# Exploring substitutions in a nanobody against Rcp1

The target, bacterial response regulator Rcp1: MSTGMIPHAPHILLVEDNPADMRLTLEALKEGNVRCNLHWVKDGVEALDYLYRRNGFEHSVRPDLILLDLNLPRLDGREVLADIKAHLQLRRIPTVILSTSKEEEDILRCYDLHANCYITKDPLNFESFLEVIRAIDRFWLSLVTLPRRAGEQ

The starting nanobody: QVQLVESGGSLVQPGGSLRLSCAASGRTDRIFAMGWFRQAPGKEREFVAAIDWIFDTTNYADSAKGRFTLSRDNTKNTVYLQMNSLKPDDTAVYYCAALTTWTDDEDEDEYDYWGQGTQVTVSS

Here is the predicted structure of the unmutated complex.
Amino acid sequence: MSTGMIPHAPHILLVEDNPADMRLTLEALKEGNVRCNLHWVKDGVEALDYLYRRNGFEHSVRPDLILLDLNLPRLDGREVLADIKAHLQLRRIPTVILSTSKEEEDILRCYDLHANCYITKDPLNFESFLEVIRAIDRFWLSLVTLPRRAGEQ
Amino acid sequence: QVQLVESGGSLVQPGGSLRLSCAASGRTDRIFAMGWFRQAPGKEREFVAAIDWIFDTTNYADSAKGRFTLSRDNTKNTVYLQMNSLKPDDTAVYYCAALTTWTDDEDEDEYDYWGQGTQVTVSS
């Protein structure tokens, strides 16, 4: 836990290909007064490039939390999840699945791949989505002790 | 990797007008906001105007309200600052900046890409 005089806002990586859902996420972050730095990538290939610091992401900031949509172009979100959780260093980053699917098979698959949690989202209801964002803020960004980044001695 | 190139700065008389341009290139699909800042000799750099690329909203410093208009052309990844009713106090180097990481405050310190600046001089 940091004892600094100035709190440091967490870095969140949002993996989301739908611009409307990205706008809803930003609107919910603003309405919920969530303190964070949001990094956005639009597909699974970019998510891995960001996390592995390659292909234009050589100076990316390692996120404190990953918000991962399952249905992504080029590389599916389940494939991204599997890659992240197989990597010795990246698996430490909490990865929260945000999906419209309520299918038991999808939920079980994500937990088998070591997702830290699975949240169903309702894109037709902003108030419901705002409550999800507030819950993420209260639990993952405020209550939970997250692994430290550079300078964490 | 966003590159910003400003143009349009020049010498004008008080009451005159200028239009500044800032062309963005590179990974522009990651831009959340673009803005203009200015720095007069011997002063700290200050915010002038910004446009949110996601919600298409603009914000202006009090010194710019009513005189400056910020707009964009998405087909060219360019923002424009139309400056009217220029005063000697507007003399400064004007910098274009881009924000590629969203923050809750959208502070000036969070803008991560900067142009080289373009000089605006309002005589007398």

The target site combines a helix (M22 to K30), a strand (N37 to W40), and the nearby charges of K42 and E46. The nanobody's CDR1 loop meets those charges, CDR2 lies against the helix, and CDR3 spans helix and strand.

Numbering runs sequentially along each chain, and all substitutions are in the nanobody. Structures and binding effects alike are computed, and would need experiments to confirm them.

## F to L at position 32

Q: What happens when leucine replaces this CDR1 ring?

A: Predicted affinity decreases sharply. F32 rests against target M22 and L26, whereas the leucine design cannot be placed reliably. The ring may help seat the starting nanobody, which remains the best design so far.

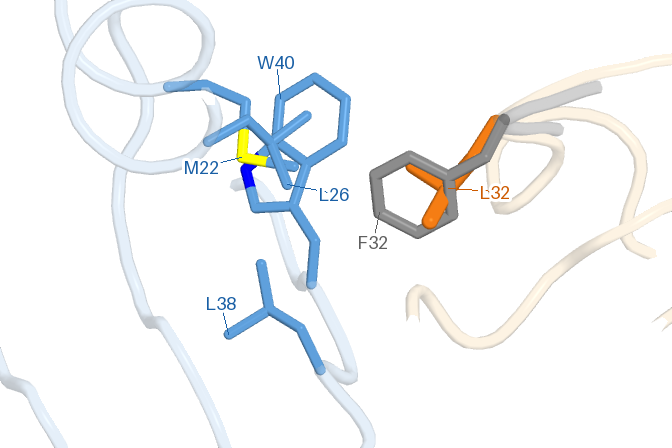
F to L at position 32 beside target M22, L26, L38 and W40, with the old side chain gray, the new one orange and target residues blue. The close-ups each come from a single predicted structure, whose polar contacts are dashed; the discussion ignores those that don't recur across predictions.

## F to V at position 32, I to E at 54, T to M at 101

Q: How does changing all three loops play out?

A: The design ranks far lower, and its binding geometry is uncertain. Originally, F32 and I54 share target M22 and L26, while T101 hydrogen-bonds to target H39. Putting a charge against that hydrophobic patch could be costly, but any of the substitutions may be responsible.

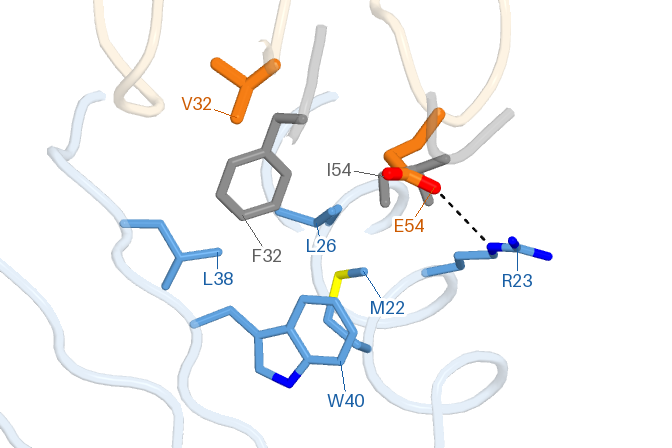
I to E at position 54 and F to V at 32, near target M22, R23, L26 and W40.

## F to L at position 32, D to N at 104

Q: What if L32 comes with a neutral amide in CDR3?

A: The result is a predicted loss. D104 originally touches target R35 and hydrogen-bonds to the backbone of target C36. Without a dependable structure, the fate of those contacts, and of F32's packing site, is unknown.

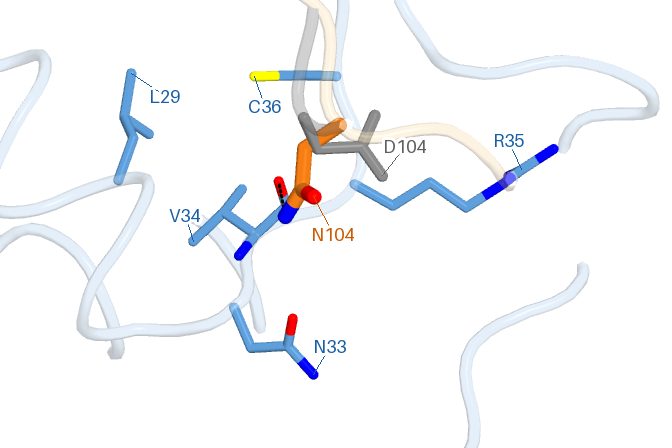
D to N at position 104, near target V34, R35 and C36.

## E to P at position 108

Q: How does proline fare in CDR3?

A: Predicted affinity increases, making this the best design so far. Neither residue holds a steady target contact, and D104 actually loses its contacts, while R27 leaves target F57. The contacts do not explain the gain, though proline might restrict the loop usefully.

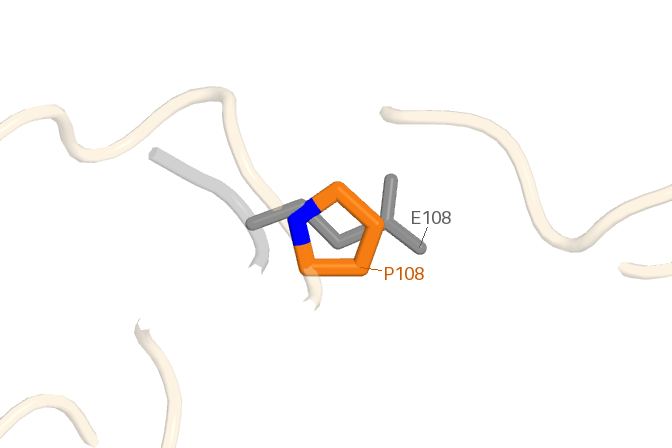
E to P at position 108, with the old nanobody overlaid on the new pose and no target residue close enough to draw.

## D to A at position 29

Q: With P108 carried forward, what does trimming this aspartate do?

A: It brings a large predicted loss. D29 forms a salt bridge with target K42, while alanine only grazes target W40. The bridge from R27 to target E46 also disappears, suggesting that these charge pairs support each other.

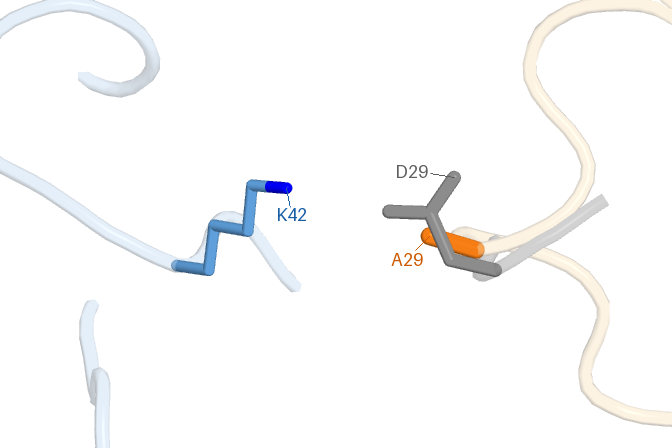
D to A at position 29, beside target K42.

## F to L at position 55

Q: What follows from swapping this CDR2 ring for leucine?

A: Predicted affinity is essentially unchanged, and F55 stays. Leucine keeps the packing against target R23 and L26 but gives up target E27 and K30. A new hydrogen bond from nanobody T57 to target K30 may compensate.

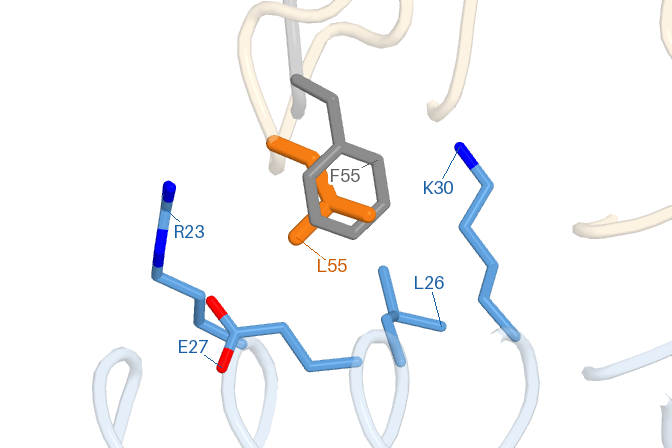
F to L at position 55, beside target R23, L26, E27 and K30.

## R to K at position 27, I to L at 54

Q: How do two chemically conservative substitutions fare?

A: The design ranks far lower. Lysine retains the positive charge but loses R27's salt bridge to target E46, perhaps because its reach is shorter. Packing at position 54 also shifts from target R23 and L26 to M22, so either substitution could contribute.

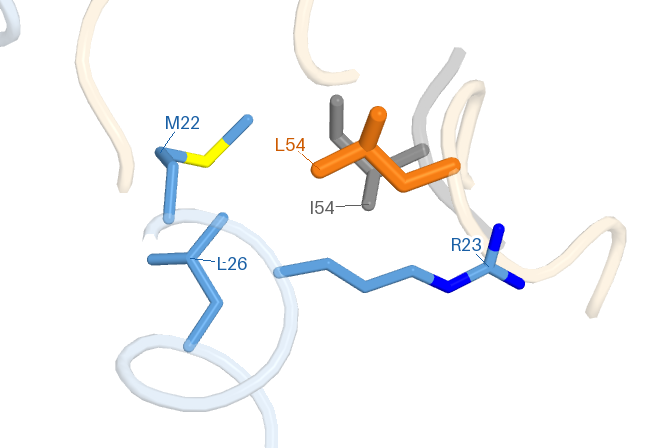
I to L at position 54, beside target M22, R23 and L26.

## R to Y at position 27, T to N at 101

Q: What about tyrosine in CDR1 and asparagine in CDR3?

A: Predicted affinity falls steeply. Uncharged tyrosine cannot replace the salt bridge to target E46 and finds no lasting contact. N101 still touches target H39, but its hydrogen bond goes to target N37 instead. The two effects cannot be separated.

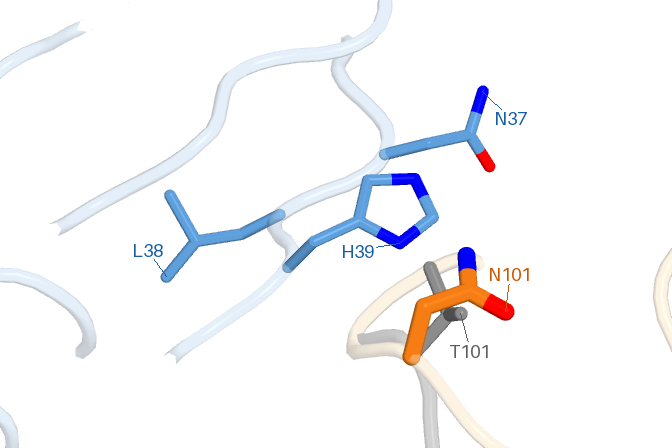
T to N at position 101, beside target N37, L38 and H39.

## D to E at position 29, F to R at 55, T to L at 101

Q: What comes of changing three contact residues together?

A: A large predicted loss follows, with no trustworthy placement. Plausibly, the longer glutamate strains the pairing with target K42, or arginine is repelled by target R23 and K30. Leucine also lacks threonine's hydroxyl for bonding to target H39.

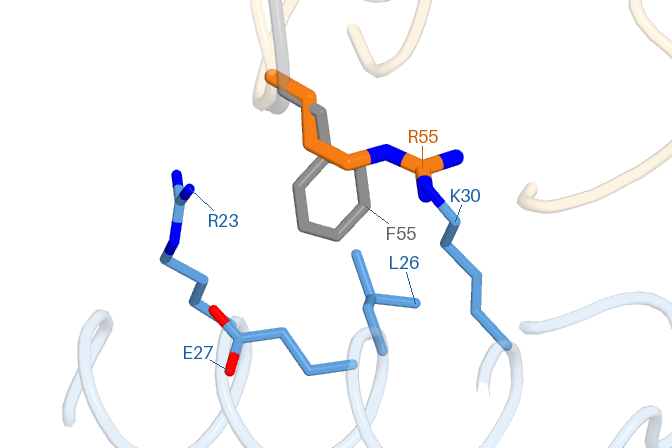
F to R at position 55, overlaid on the earlier design's pose beside target R23, L26, E27 and K30.

## T to I at position 100, E to K at 110

Q: How does CDR3 respond to a hydrophobic residue and a charge reversal?

A: The design ranks higher, and both substitutions join P108 in the best design so far. Position 100 has no consistent target contact before or after, and position 110 only brushes target N37 either way. The benefit may be indirect, through loop shape or overall charge.

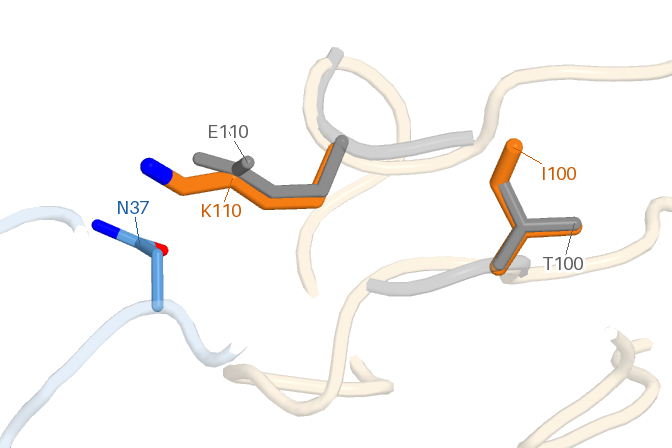
E to K at position 110 and T to I at 100, with target N37.

## R to S at position 30, D to T at 104, P to E at 108

Q: What if two small hydroxyl residues accompany a return to E108?

A: Predicted affinity decreases greatly. S30 trades R30's packing on target F57 for a hydrogen bond to the backbone of target W40, and T104 gains contacts with target L29, V34 and C36. Losing proline, or bringing D29 near the like-charged target E46, may outweigh those additions.

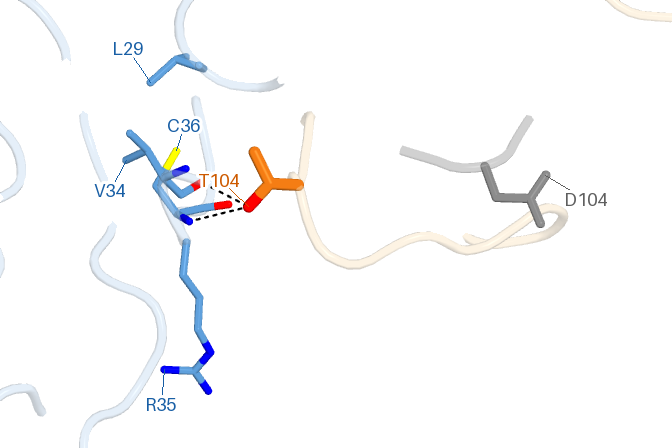
D to T at position 104 near target L29, V34, R35 and C36, with the old nanobody overlaid on the new pose.

## W to L at position 53, W to F at 102, T to S at 103

Q: What do three smaller side chains do?

A: The design ranks far lower, and its position on the target is unresolved. Beforehand, W102 nestles among target L26, L29, K30, C36 and L38, T103 hydrogen-bonds to target N37, and W53 has no stable target contact. Reduced CDR3 packing is one possible cause.

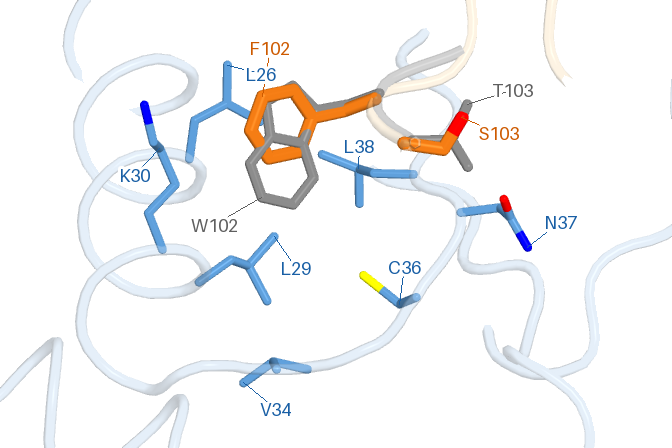
W to F at position 102 and T to S at 103, near target L26, L29, C36, N37 and L38.

## W to L at position 53, W to F at 102

Q: And if only the tryptophans change?

A: The predicted loss is again large. F102 preserves the backbone hydrogen bond with target L38 and most of the packing, but no longer reaches target C36. The smaller ring may underfill this site, although W53 could also matter by supporting CDR2.

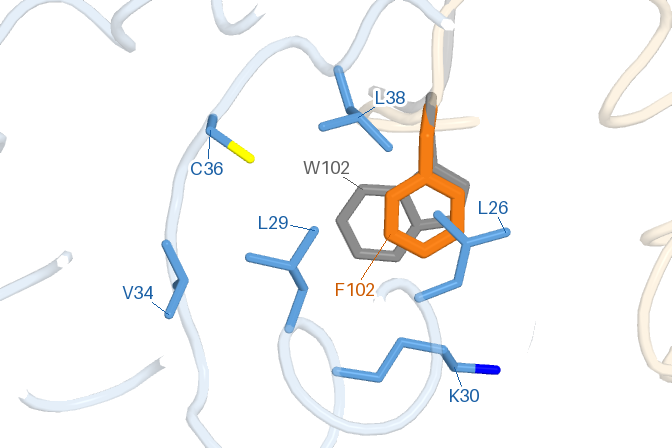
W to F at position 102, near target L26, L29, K30, C36 and L38.

## F to L at position 32, F to L at 55, D to E at 105

Q: How do the two earlier leucines fare alongside a longer acid?

A: They yield a predicted gain, and all three substitutions are kept. Position 32 lets go of target L26 but stays against target W40. L55 lies against target L26 and E27 and makes a backbone hydrogen bond to target R23. D29 and R30 add hydrogen bonds to target K42 and G56, respectively. Since L32 alone ranks far lower in the starting nanobody, its effect seems to depend on the surrounding sequence.

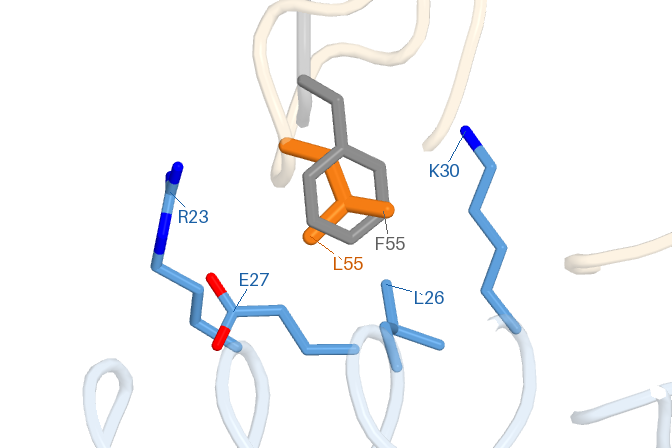
F to L at position 55, with target R23, L26, E27 and K30.

## T to L at position 103

Q: What does leucine do next to W102?

A: Predicted affinity drops sharply, so T103 stays. Threonine hydrogen-bonds to target N37, which a leucine side chain cannot do. That or the added bulk may explain the loss, though no reliable structure emerges to check.

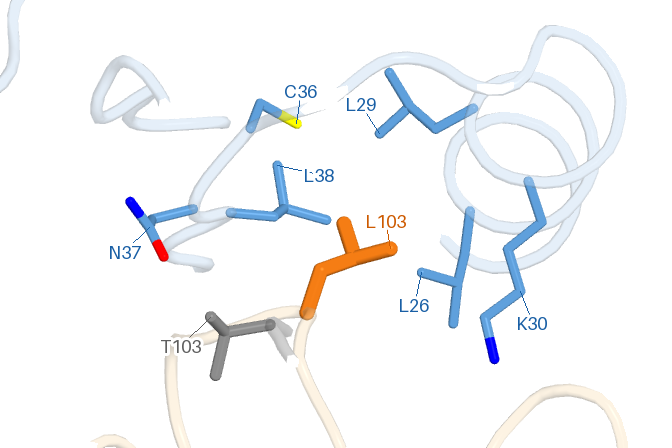
T to L at position 103, with target L29, C36, N37 and L38.

## The final design and what the predictions favor

The best design overall: QVQLVESGGSLVQPGGSLRLSCAASGRTDRILAMGWFRQAPGKEREFVAAIDWILDTTNYADSAKGRFTLSRDNTKNTVYLQMNSLKPDDTAVYYCAALITWTDEEDPDKYDYWGQGTQVTVSS

It carries L32, L55, I100, E105, P108 and K110, ranks far higher than the start, and has a confidently predicted interface.

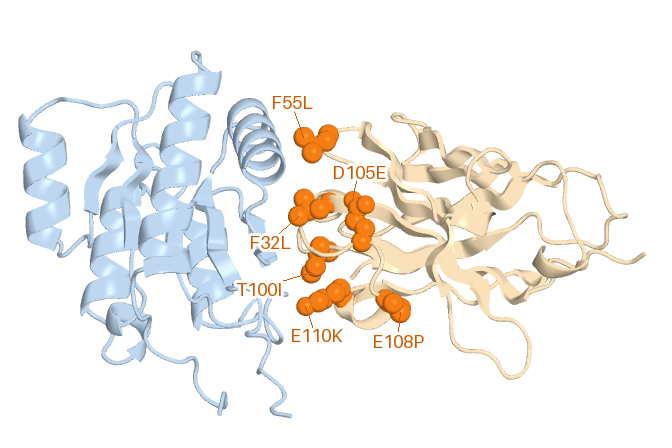
The final complex, with the target pale blue, the nanobody pale orange and side chains that differ from the start as orange spheres.

The predictions favor a large aromatic, W102, between the target's helix and strand, flanked by small polar T101 and T103 bonding to target H39 and N37. In CDR1, they favor R27 and D29 opposite target E46 and K42. Hydrophobic residues at 54 and 55 cover the target helix, with either F or L accepted at 55. Position 32 is also hydrophobic, but leucine suits it only in some backgrounds. Away from the main contacts, P108 and the I100 and K110 pair are favored.

The predictions argue against breaking the CDR1 salt bridges or placing leucine at 103. Designs that shrink W102, replace T101 or put charges at 54 or 55 also rank far lower, although those substitutions appear only in combinations.